# Substitutions in an antibody Fv designed against a Porphyromonas YwqK family antitoxin

The target was a YwqK family antitoxin from a Porphyromonas toxin-antitoxin system, possibly a single domain of it: MCLISFGEDRPSPTGVYESRYPDGTLRERCAYKDYKWEGLFERWHPNGQLSERCFYRGGLLDGLSEWWLDNGQISIRRTYKRGKLDGLYEEWYDNGQLKFRVECRCGRPHGLFQEWYDTGELKSSVMCNNGEIEKQWRQ

The starting Fv, with heavy chain (HC) and light chain (LC) each numbered sequentially: VH: EVQLVESGGGLVKPGGSLRLSCAASGYTFSKYNIHWVRQAPGKGLEWIGYIDTFFGFTHYNEKFKTRFTISVDKAKNSAYLQMNSLRAEDTAVYYCTRDKYGIYPLGYWGQGTLVTVSS VL: DIQMTQSPSSLSASVGDRVTITCRASEDIGLELAWYQQKPGKVPKLLIYDGFLESTGVPSRFSGTGSGTDYTLTISSLQPEDVATYFCQQRSSYPWTFGQGTKLEIK

All structures and outcomes described here were predicted by computation, not measured in an experiment.

## Step 1: LC D50N and LC F52V

In CDR-L2, LC Asp50 formed a salt bridge with target Arg78 and both hydrogen-bonded to and packed against target Tyr89. LC Phe52 lay on target Val102, Pro109 and Ile133. Together, D50N and F52V weakened predicted binding, and the starting design remained the current lead. The variant could not be placed reliably on the target. Losing the charge, losing the ring's hydrophobic surface, or both could have been responsible.

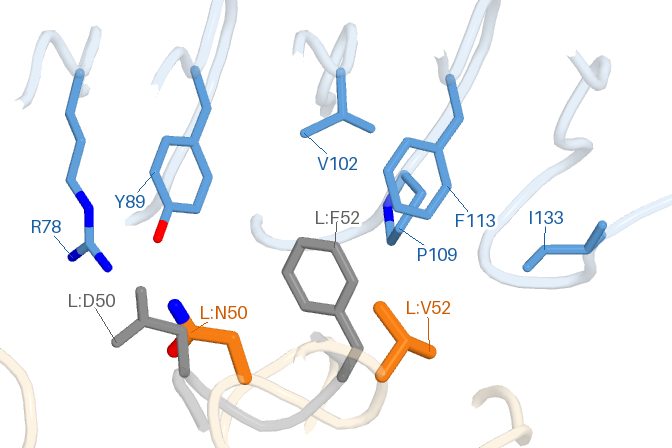
LC F52V and D50N near target Arg78, Tyr89, Val102 and Pro109, with old side chains gray, new ones orange and target residues blue. The close-ups each come from a single predicted structure, whose polar contacts are dashed; only those that persist from model to model count as bonds in the text.

## Step 2: HC F55Y and LC L31I

HC Phe55 in CDR-H2 rested on target Tyr21, Pro22 and Pro46, while LC Leu31 in CDR-L1 touched target Leu85 and Gly107. By prediction, F55Y with L31I was a gain for binding, and the variant became the current lead.

HC Tyr55 kept all three partners, and LC Ile31 exchanged target Gly107 for Tyr89. HC Phe57 also reached target Tyr21, although HC Ile103 lost target Met1. Aromatic rings stack well on proline, and the branched isoleucine may have fitted its hydrophobic site better, but the two contributions could not be separated.

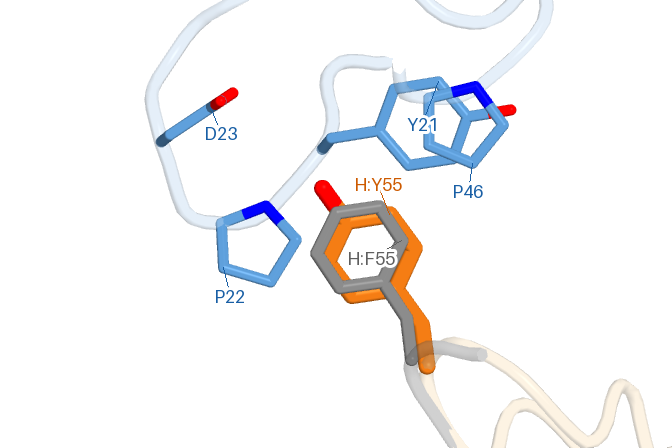
HC F55Y beside target Tyr21, Pro22 and Pro46.

## Step 3: HC Y101G and LC Y49G

HC Tyr101 in CDR-H3 packed against target His45 and Leu69. The framework residue LC Tyr49 only grazed target Tyr89, Glu91, Lys99 and Phe100. In the Y101G and Y49G variant, modelled recognition of the target was much poorer, and both substitutions were discarded.

Neither glycine held a contact. LC Asp50 also lost its packing on target Tyr89 and sat near the like-charged target Glu91. Removing LC Tyr49 may have deprived its neighbor of support, and glycine may have loosened CDR-H3.

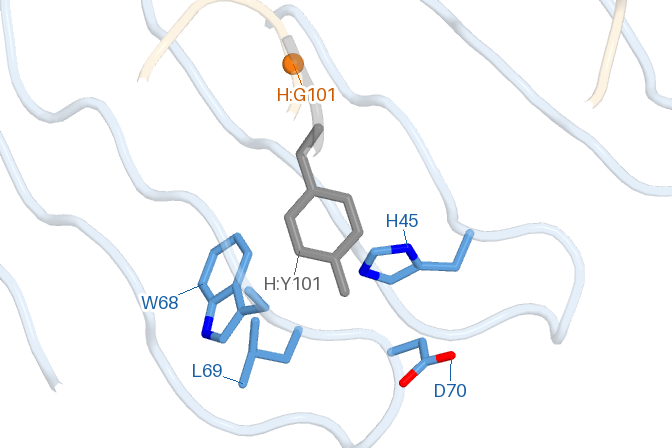
HC Y101G beside target His45 and Leu69.

## Step 4: HC H59V and LC I31Y

HC His59 in CDR-H2 had no lasting contact, whereas LC Ile31 sat against target Leu85 and Tyr89. With H59V and I31Y, predicted affinity sank far below that of the current lead, which was retained. No dependable pose emerged. A tyrosine ring may have been too bulky for the isoleucine's site, though an indirect effect of H59V could not be excluded.

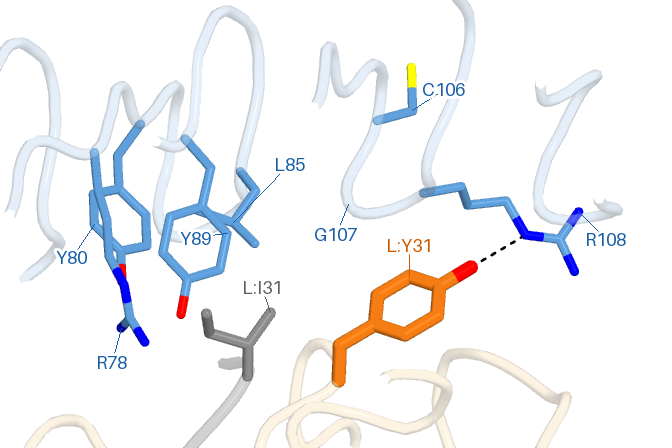
LC I31Y beside target Leu85 and Tyr89.

## Step 5: HC Y101N, LC D28S and LC L53F

HC Tyr101 contacted target His45 and Leu69, and LC Asp28 in CDR-L1 paired with target Lys84. LC Leu53 in CDR-L2 nestled among target Tyr89, Phe100 and Phe113. Y101N, D28S and L53F together greatly weakened predicted binding and were dropped. The binding geometry was left uncertain. The loss of a salt bridge and crowding within the aromatic cluster were both plausible causes.

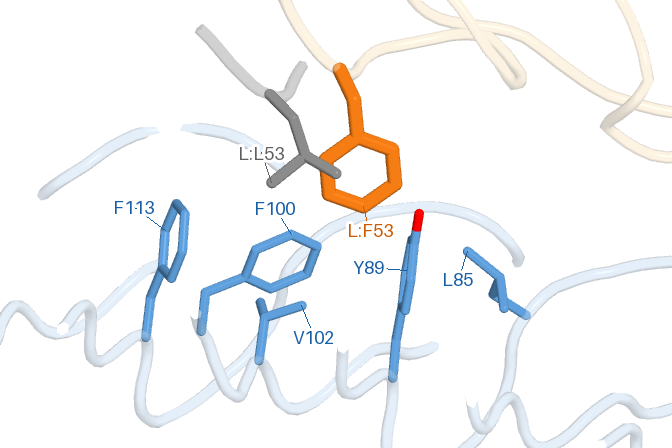
LC L53F among target Tyr89, Phe100 and Phe113.

## Step 6: HC Y104H, LC Y49R and LC S93R

HC Tyr104 in CDR-H3 hydrogen-bonded to target Ser75 and packed on Ile76. LC Tyr49 lay lightly against the target around Tyr89 and Glu91, and LC Ser93 in CDR-L3 brushed target Met1. Y104H, Y49R and S93R proved roughly neutral for computed binding, so the current lead stood.

LC Arg49 gained a hydrogen bond to target Tyr89 and a salt bridge to Glu91, while LC Arg93 found no partner. HC His104 kept the packing but lost the hydrogen bond, and HC Lys100 lost its salt bridge to target Asp94. Gains and losses may have cancelled.

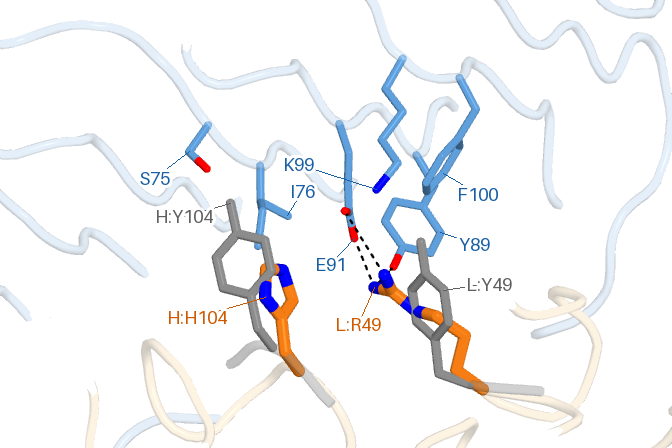
LC Y49R and HC Y104H near target Ser75, Ile76, Tyr89 and Glu91.

## Step 7: HC Y101S and LC Y94R

HC Tyr101 lay against target His45 and Leu69, and LC Tyr94 in CDR-L3 just reached target Met1. In the Y101S and Y94R variant, predicted recognition was essentially intact, and the current lead was kept.

The pose shifted, leaving HC Ser101 only a glancing contact with target Met1. LC Arg94 packed on target Phe6 and hydrogen-bonded to the backbone of Phe6 and Gly7. Either these contacts compensated for the missing HC ring, or that ring had contributed little.

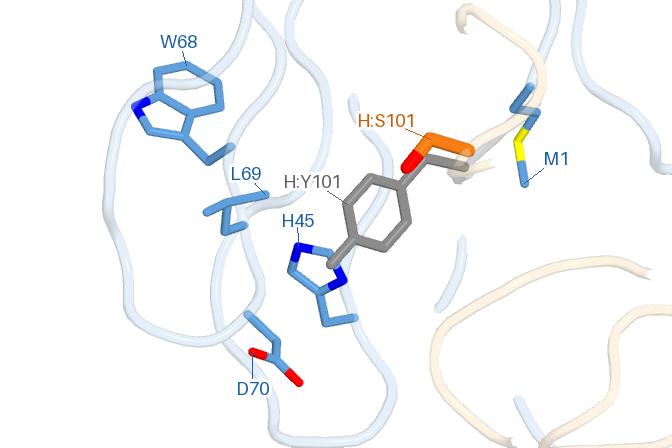
HC Y101S near target Met1, His45 and Leu69.

## Step 8: HC Y50S and LC-facing CDR-H3 position HC Y104V

HC Tyr50 in CDR-H2 had no regular partner, while HC Tyr104 engaged target Ser75 and Ile76. With Y50S and Y104V, computed affinity fell below that of the current lead, and neither was kept.

HC Ser50 remained out of contact, and HC Val104 merely skimmed target Glu91. The Fv shifted, giving up some packing on target Tyr21, Pro22 and His45. Since histidine had been tolerated at HC 104, a ring that reached target Ile76 may have mattered more than the hydrogen bond, although Y50S could also have contributed.

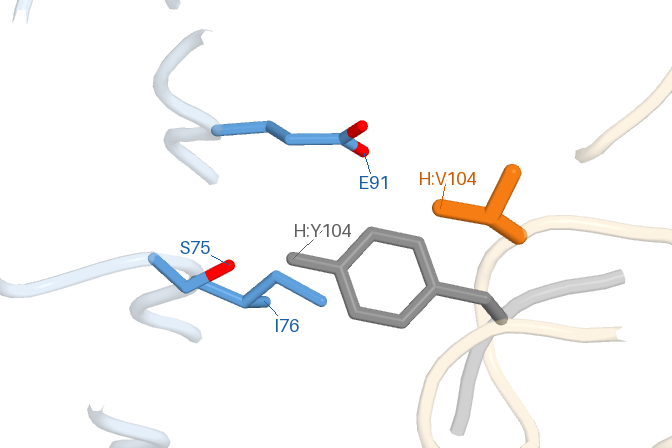
HC Y104V near target Ser75, Ile76 and Glu91.

## Step 9: HC Y55L and LC I31V

HC Tyr55 covered target Tyr21, Pro22 and Pro46, and LC Ile31 met target Leu85 and Tyr89. Y55L with I31V sharply weakened predicted binding, leaving the current lead in place. No trustworthy pose was found. Both substitutions preserved hydrophobicity but reduced size, which suggested that at least one site needed to be filled more completely.

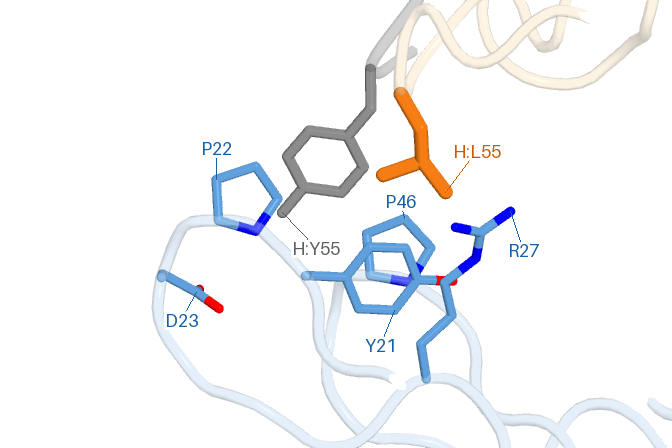
HC Y55L, superimposed on the earlier design's pose, near target Tyr21, Pro22 and Pro46.

## Step 10: HC T58W and LC E32Y

HC Thr58 in CDR-H2 made no persistent contact, and LC Glu32 in CDR-L1 formed a salt bridge with target Arg78. The modelling showed T58W with E32Y to be a large loss for binding, and the pair was set aside. The variant's position on the target was unresolved. Removing a counter-charge for target Arg78 was a likely cost, and the bulky tryptophan may have disturbed its own loop.

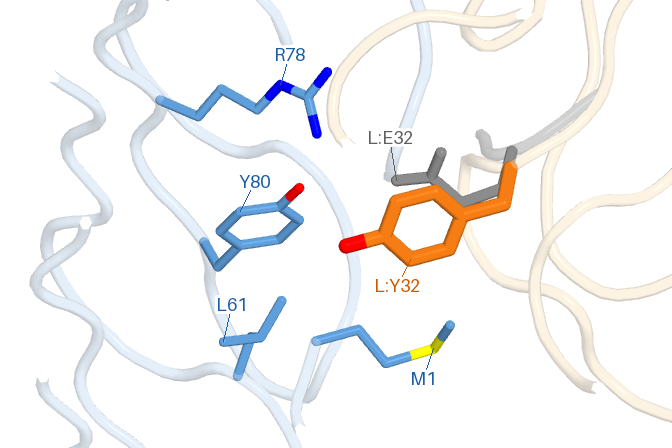
LC E32Y beside target Arg78 and Tyr80.

## Step 11: HC D52E, HC G102H and LC S92F

HC Asp52 in CDR-H2 had no stable contact. HC Gly102 in CDR-H3 and LC Ser92 in CDR-L3 each grazed target Met1. In the variant combining D52E, G102H and S92F, predicted recognition was much better, and it became the current lead.

HC Glu52, one methylene longer than aspartate, formed a salt bridge with target Arg27. HC His102 packed on target Arg43, LC Phe92 on target Met1, and HC Lys31 on target Asp70. Lengthening three underused side chains apparently added contacts without sacrificing established ones, though no single substitution could be credited.

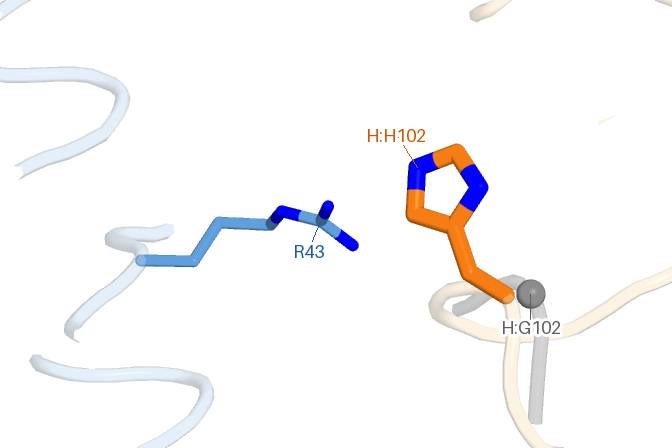
HC G102H beside target Arg43.

## Step 12: HC Y101R and HC H102F

HC Tyr101 still touched target His45 and Leu69, and HC His102 leaned on target Arg43. With Y101R and H102F, predicted affinity stayed about level with that of the current lead, which was retained.

HC Arg101 hydrogen-bonded to target Tyr21 and the backbone of Trp44, and HC Phe102 preserved the packing on target Arg43. Either ring seemed to serve at HC 102, and HC 101 again appeared not to require tyrosine.

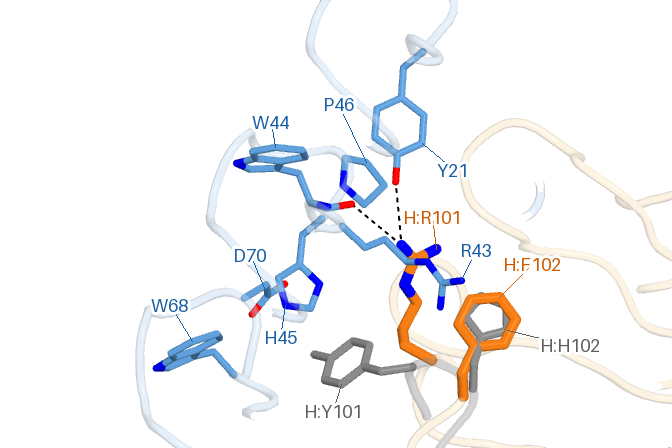
HC Y101R and H102F near target Tyr21, Arg43, Trp44 and His45.

## Step 13: LC D50I and LC F52M

LC Asp50 engaged target Arg78 and Tyr89, while LC Phe52 lay across target Val102, Pro109 and Phe113. D50I with F52M weakened modelled binding, and neither was carried forward.

LC Ile50 lost the polar interactions but packed on target Tyr89 and Phe100, while LC Leu53 lost its contact with that tyrosine. LC Met52 kept all three partners. Isoleucine may have crowded its neighbor, and flexible methionine may have been a poorer match for this patch than a rigid ring.

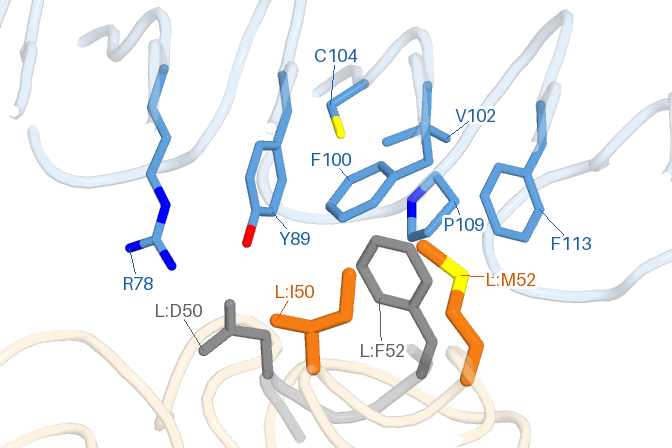
LC F52M and D50I near target Arg78, Tyr89, Val102, Pro109 and Phe113.

## Step 14: HC K31R and LC I31W

HC Lys31 in CDR-H1 packed against target Asp70 and formed a salt bridge with it. LC Ile31 touched target Leu85. In the predictions, K31R with I31W was a heavy loss for binding, so the current lead was unchanged.

HC Arg31 kept the salt bridge. LC Trp31 spread over target Leu85, Tyr89, Cys104, Gly107, Arg108 and Pro109, and hydrogen-bonded to the Gly107 backbone. These added contacts did not explain the result. Strain from fitting the large ring was one possibility, as was the approach of LC Asp50 to the negative target Glu91.

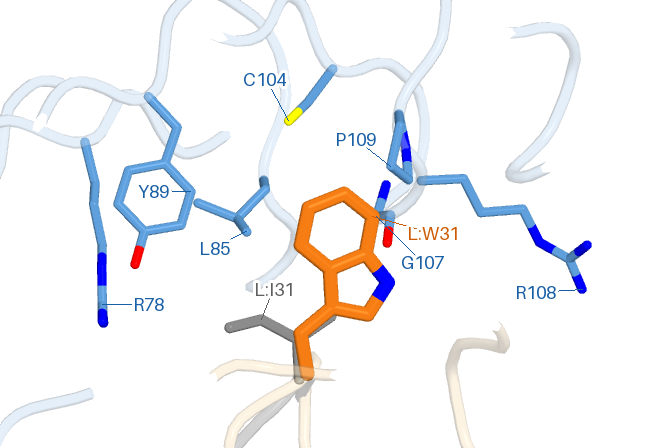
LC I31W among target Leu85, Tyr89, Cys104, Gly107, Arg108 and Pro109.

## Step 15: HC Y101T and LC D50A

HC Tyr101 packed on target His45 and Leu69, and LC Asp50 retained its salt bridge to target Arg78 and its contacts with Tyr89. In the Y101T and D50A variant, computed recognition was better, and this became the current lead.

HC Thr101 made no steady contact, and LC Ala50 kept only the packing on target Tyr89. Their neighbors gained, however: HC Lys100 packed on target Leu69, LC Tyr49 on target Glu91, and LC Phe52 on target Tyr89. The smaller side chains may have let the surrounding residues settle closer. Alanine also removed a charge that had approached target Glu91 in several variants, while LC Glu32 still paired with target Arg78.

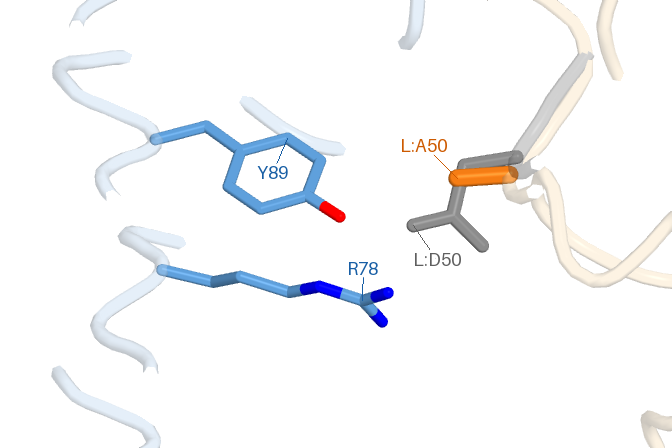
LC D50A beside target Arg78 and Tyr89.

## Step 16: HC I103Y and LC F52D

HC Ile103 in CDR-H3 packed on target Trp67 and Ile76, and LC Phe52 on target Tyr89, Val102, Pro109 and Phe113. With I103Y and F52D, predicted affinity dropped far below that of the current lead, and both were discarded.

HC Tyr103 kept its partners and added hydrogen bonds to the backbone of target Ser51 and Trp68, but LC Asp52 lost contact. The pose shifted, separating HC Lys100 from target Leu69 and Asp94 and breaking the bond from HC Tyr104 to target Ser75. A carboxylate was probably ill suited to the hydrophobic patch, and the larger HC residue may have displaced CDR-H3.

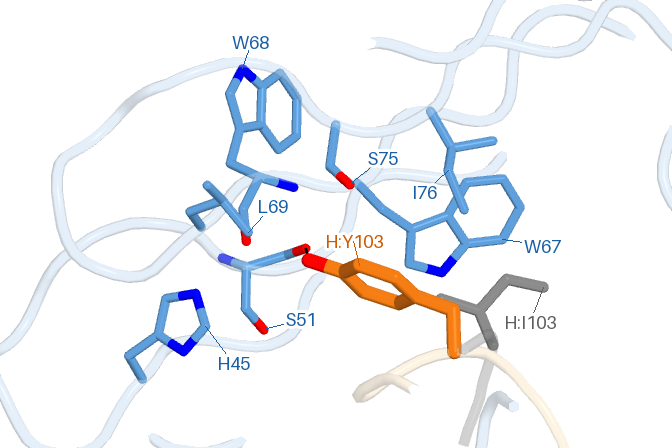
HC I103Y near target Ser51, Trp67, Trp68 and Ile76.

## Step 17: HC E52D and LC I31E

HC Glu52 paired with target Arg27, and LC Ile31 packed on target Leu85 and Tyr89. E52D with I31E severely weakened predicted binding and was not kept. No reliable pose was obtained. Earlier leads had accommodated aspartate at HC 52, so the charge placed against the hydrophobic LC 31 site was the likelier cause, perhaps compounded by loss of the salt bridge.

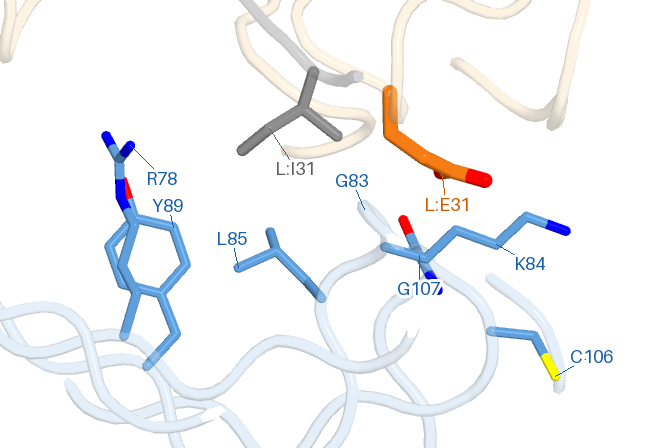
LC I31E near target Arg78, Leu85 and Tyr89.

## The final design

The best design overall was the lead from step 15: VH: EVQLVESGGGLVKPGGSLRLSCAASGYTFSKYNIHWVRQAPGKGLEWIGYIETFYGFTHYNEKFKTRFTISVDKAKNSAYLQMNSLRAEDTAVYYCTRDKTHIYPLGYWGQGTLVTVSS VL: DIQMTQSPSSLSASVGDRVTITCRASEDIGIELAWYQQKPGKVPKLLIYAGFLESTGVPSRFSGTGSGTDYTLTISSLQPEDVATYFCQQRFSYPWTFGQGTKLEIK

It carried HC D52E, F55Y, Y101T and G102H, together with LC L31I, D50A and S92F. Its predicted binding was far better than that of the starting design, and its interface was modelled with confidence. In this complex HC His102 packed on target Met1 rather than Arg43, and LC Phe92 showed no clear contact, so those details from step 11 were less certain.

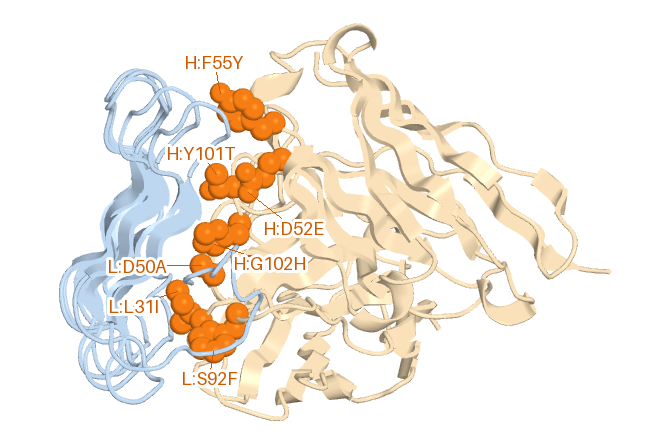
The final complex, with the target pale blue, the binder pale orange and side chains that differ from the start shown as orange spheres.

## What this target wants from a binder

The predictions favored close hydrophobic packing on the target's strands and adjoining loops. In the light chain, this meant isoleucine at LC 31 against target Leu85 and Tyr89, with phenylalanine at LC 52 and leucine at LC 53 covering target Tyr89, Phe100, Val102, Pro109 and Phe113. In the heavy chain, aromatic rings at HC 54, 55 and 57 covered target Tyr21, Pro22 and Pro46. HC Ile103 and a ring at HC 104 served the site around target Trp67 and Ile76.

Complementary charges accompanied this packing: HC Glu52 with target Arg27, HC Lys31 with target Asp70, HC Lys100 with target Asp94, LC Asp28 with target Lys84, and LC Glu32 with target Arg78. The best design paired alanine at LC 50 with threonine at HC 101, a position that tolerated varied side chains, and had a ring at HC 102.

The predictions disfavored variants with an aromatic, smaller or acidic residue at LC 31, any tested replacement of LC Phe52, or loss of the ring at HC 55 or HC 104. Because substitutions were always made in combination, these preferences remained inferences. Extra contacts alone did not ensure better predicted binding, and the favored side chains were those that appeared to fit their sites while leaving their neighbors' contacts largely in place.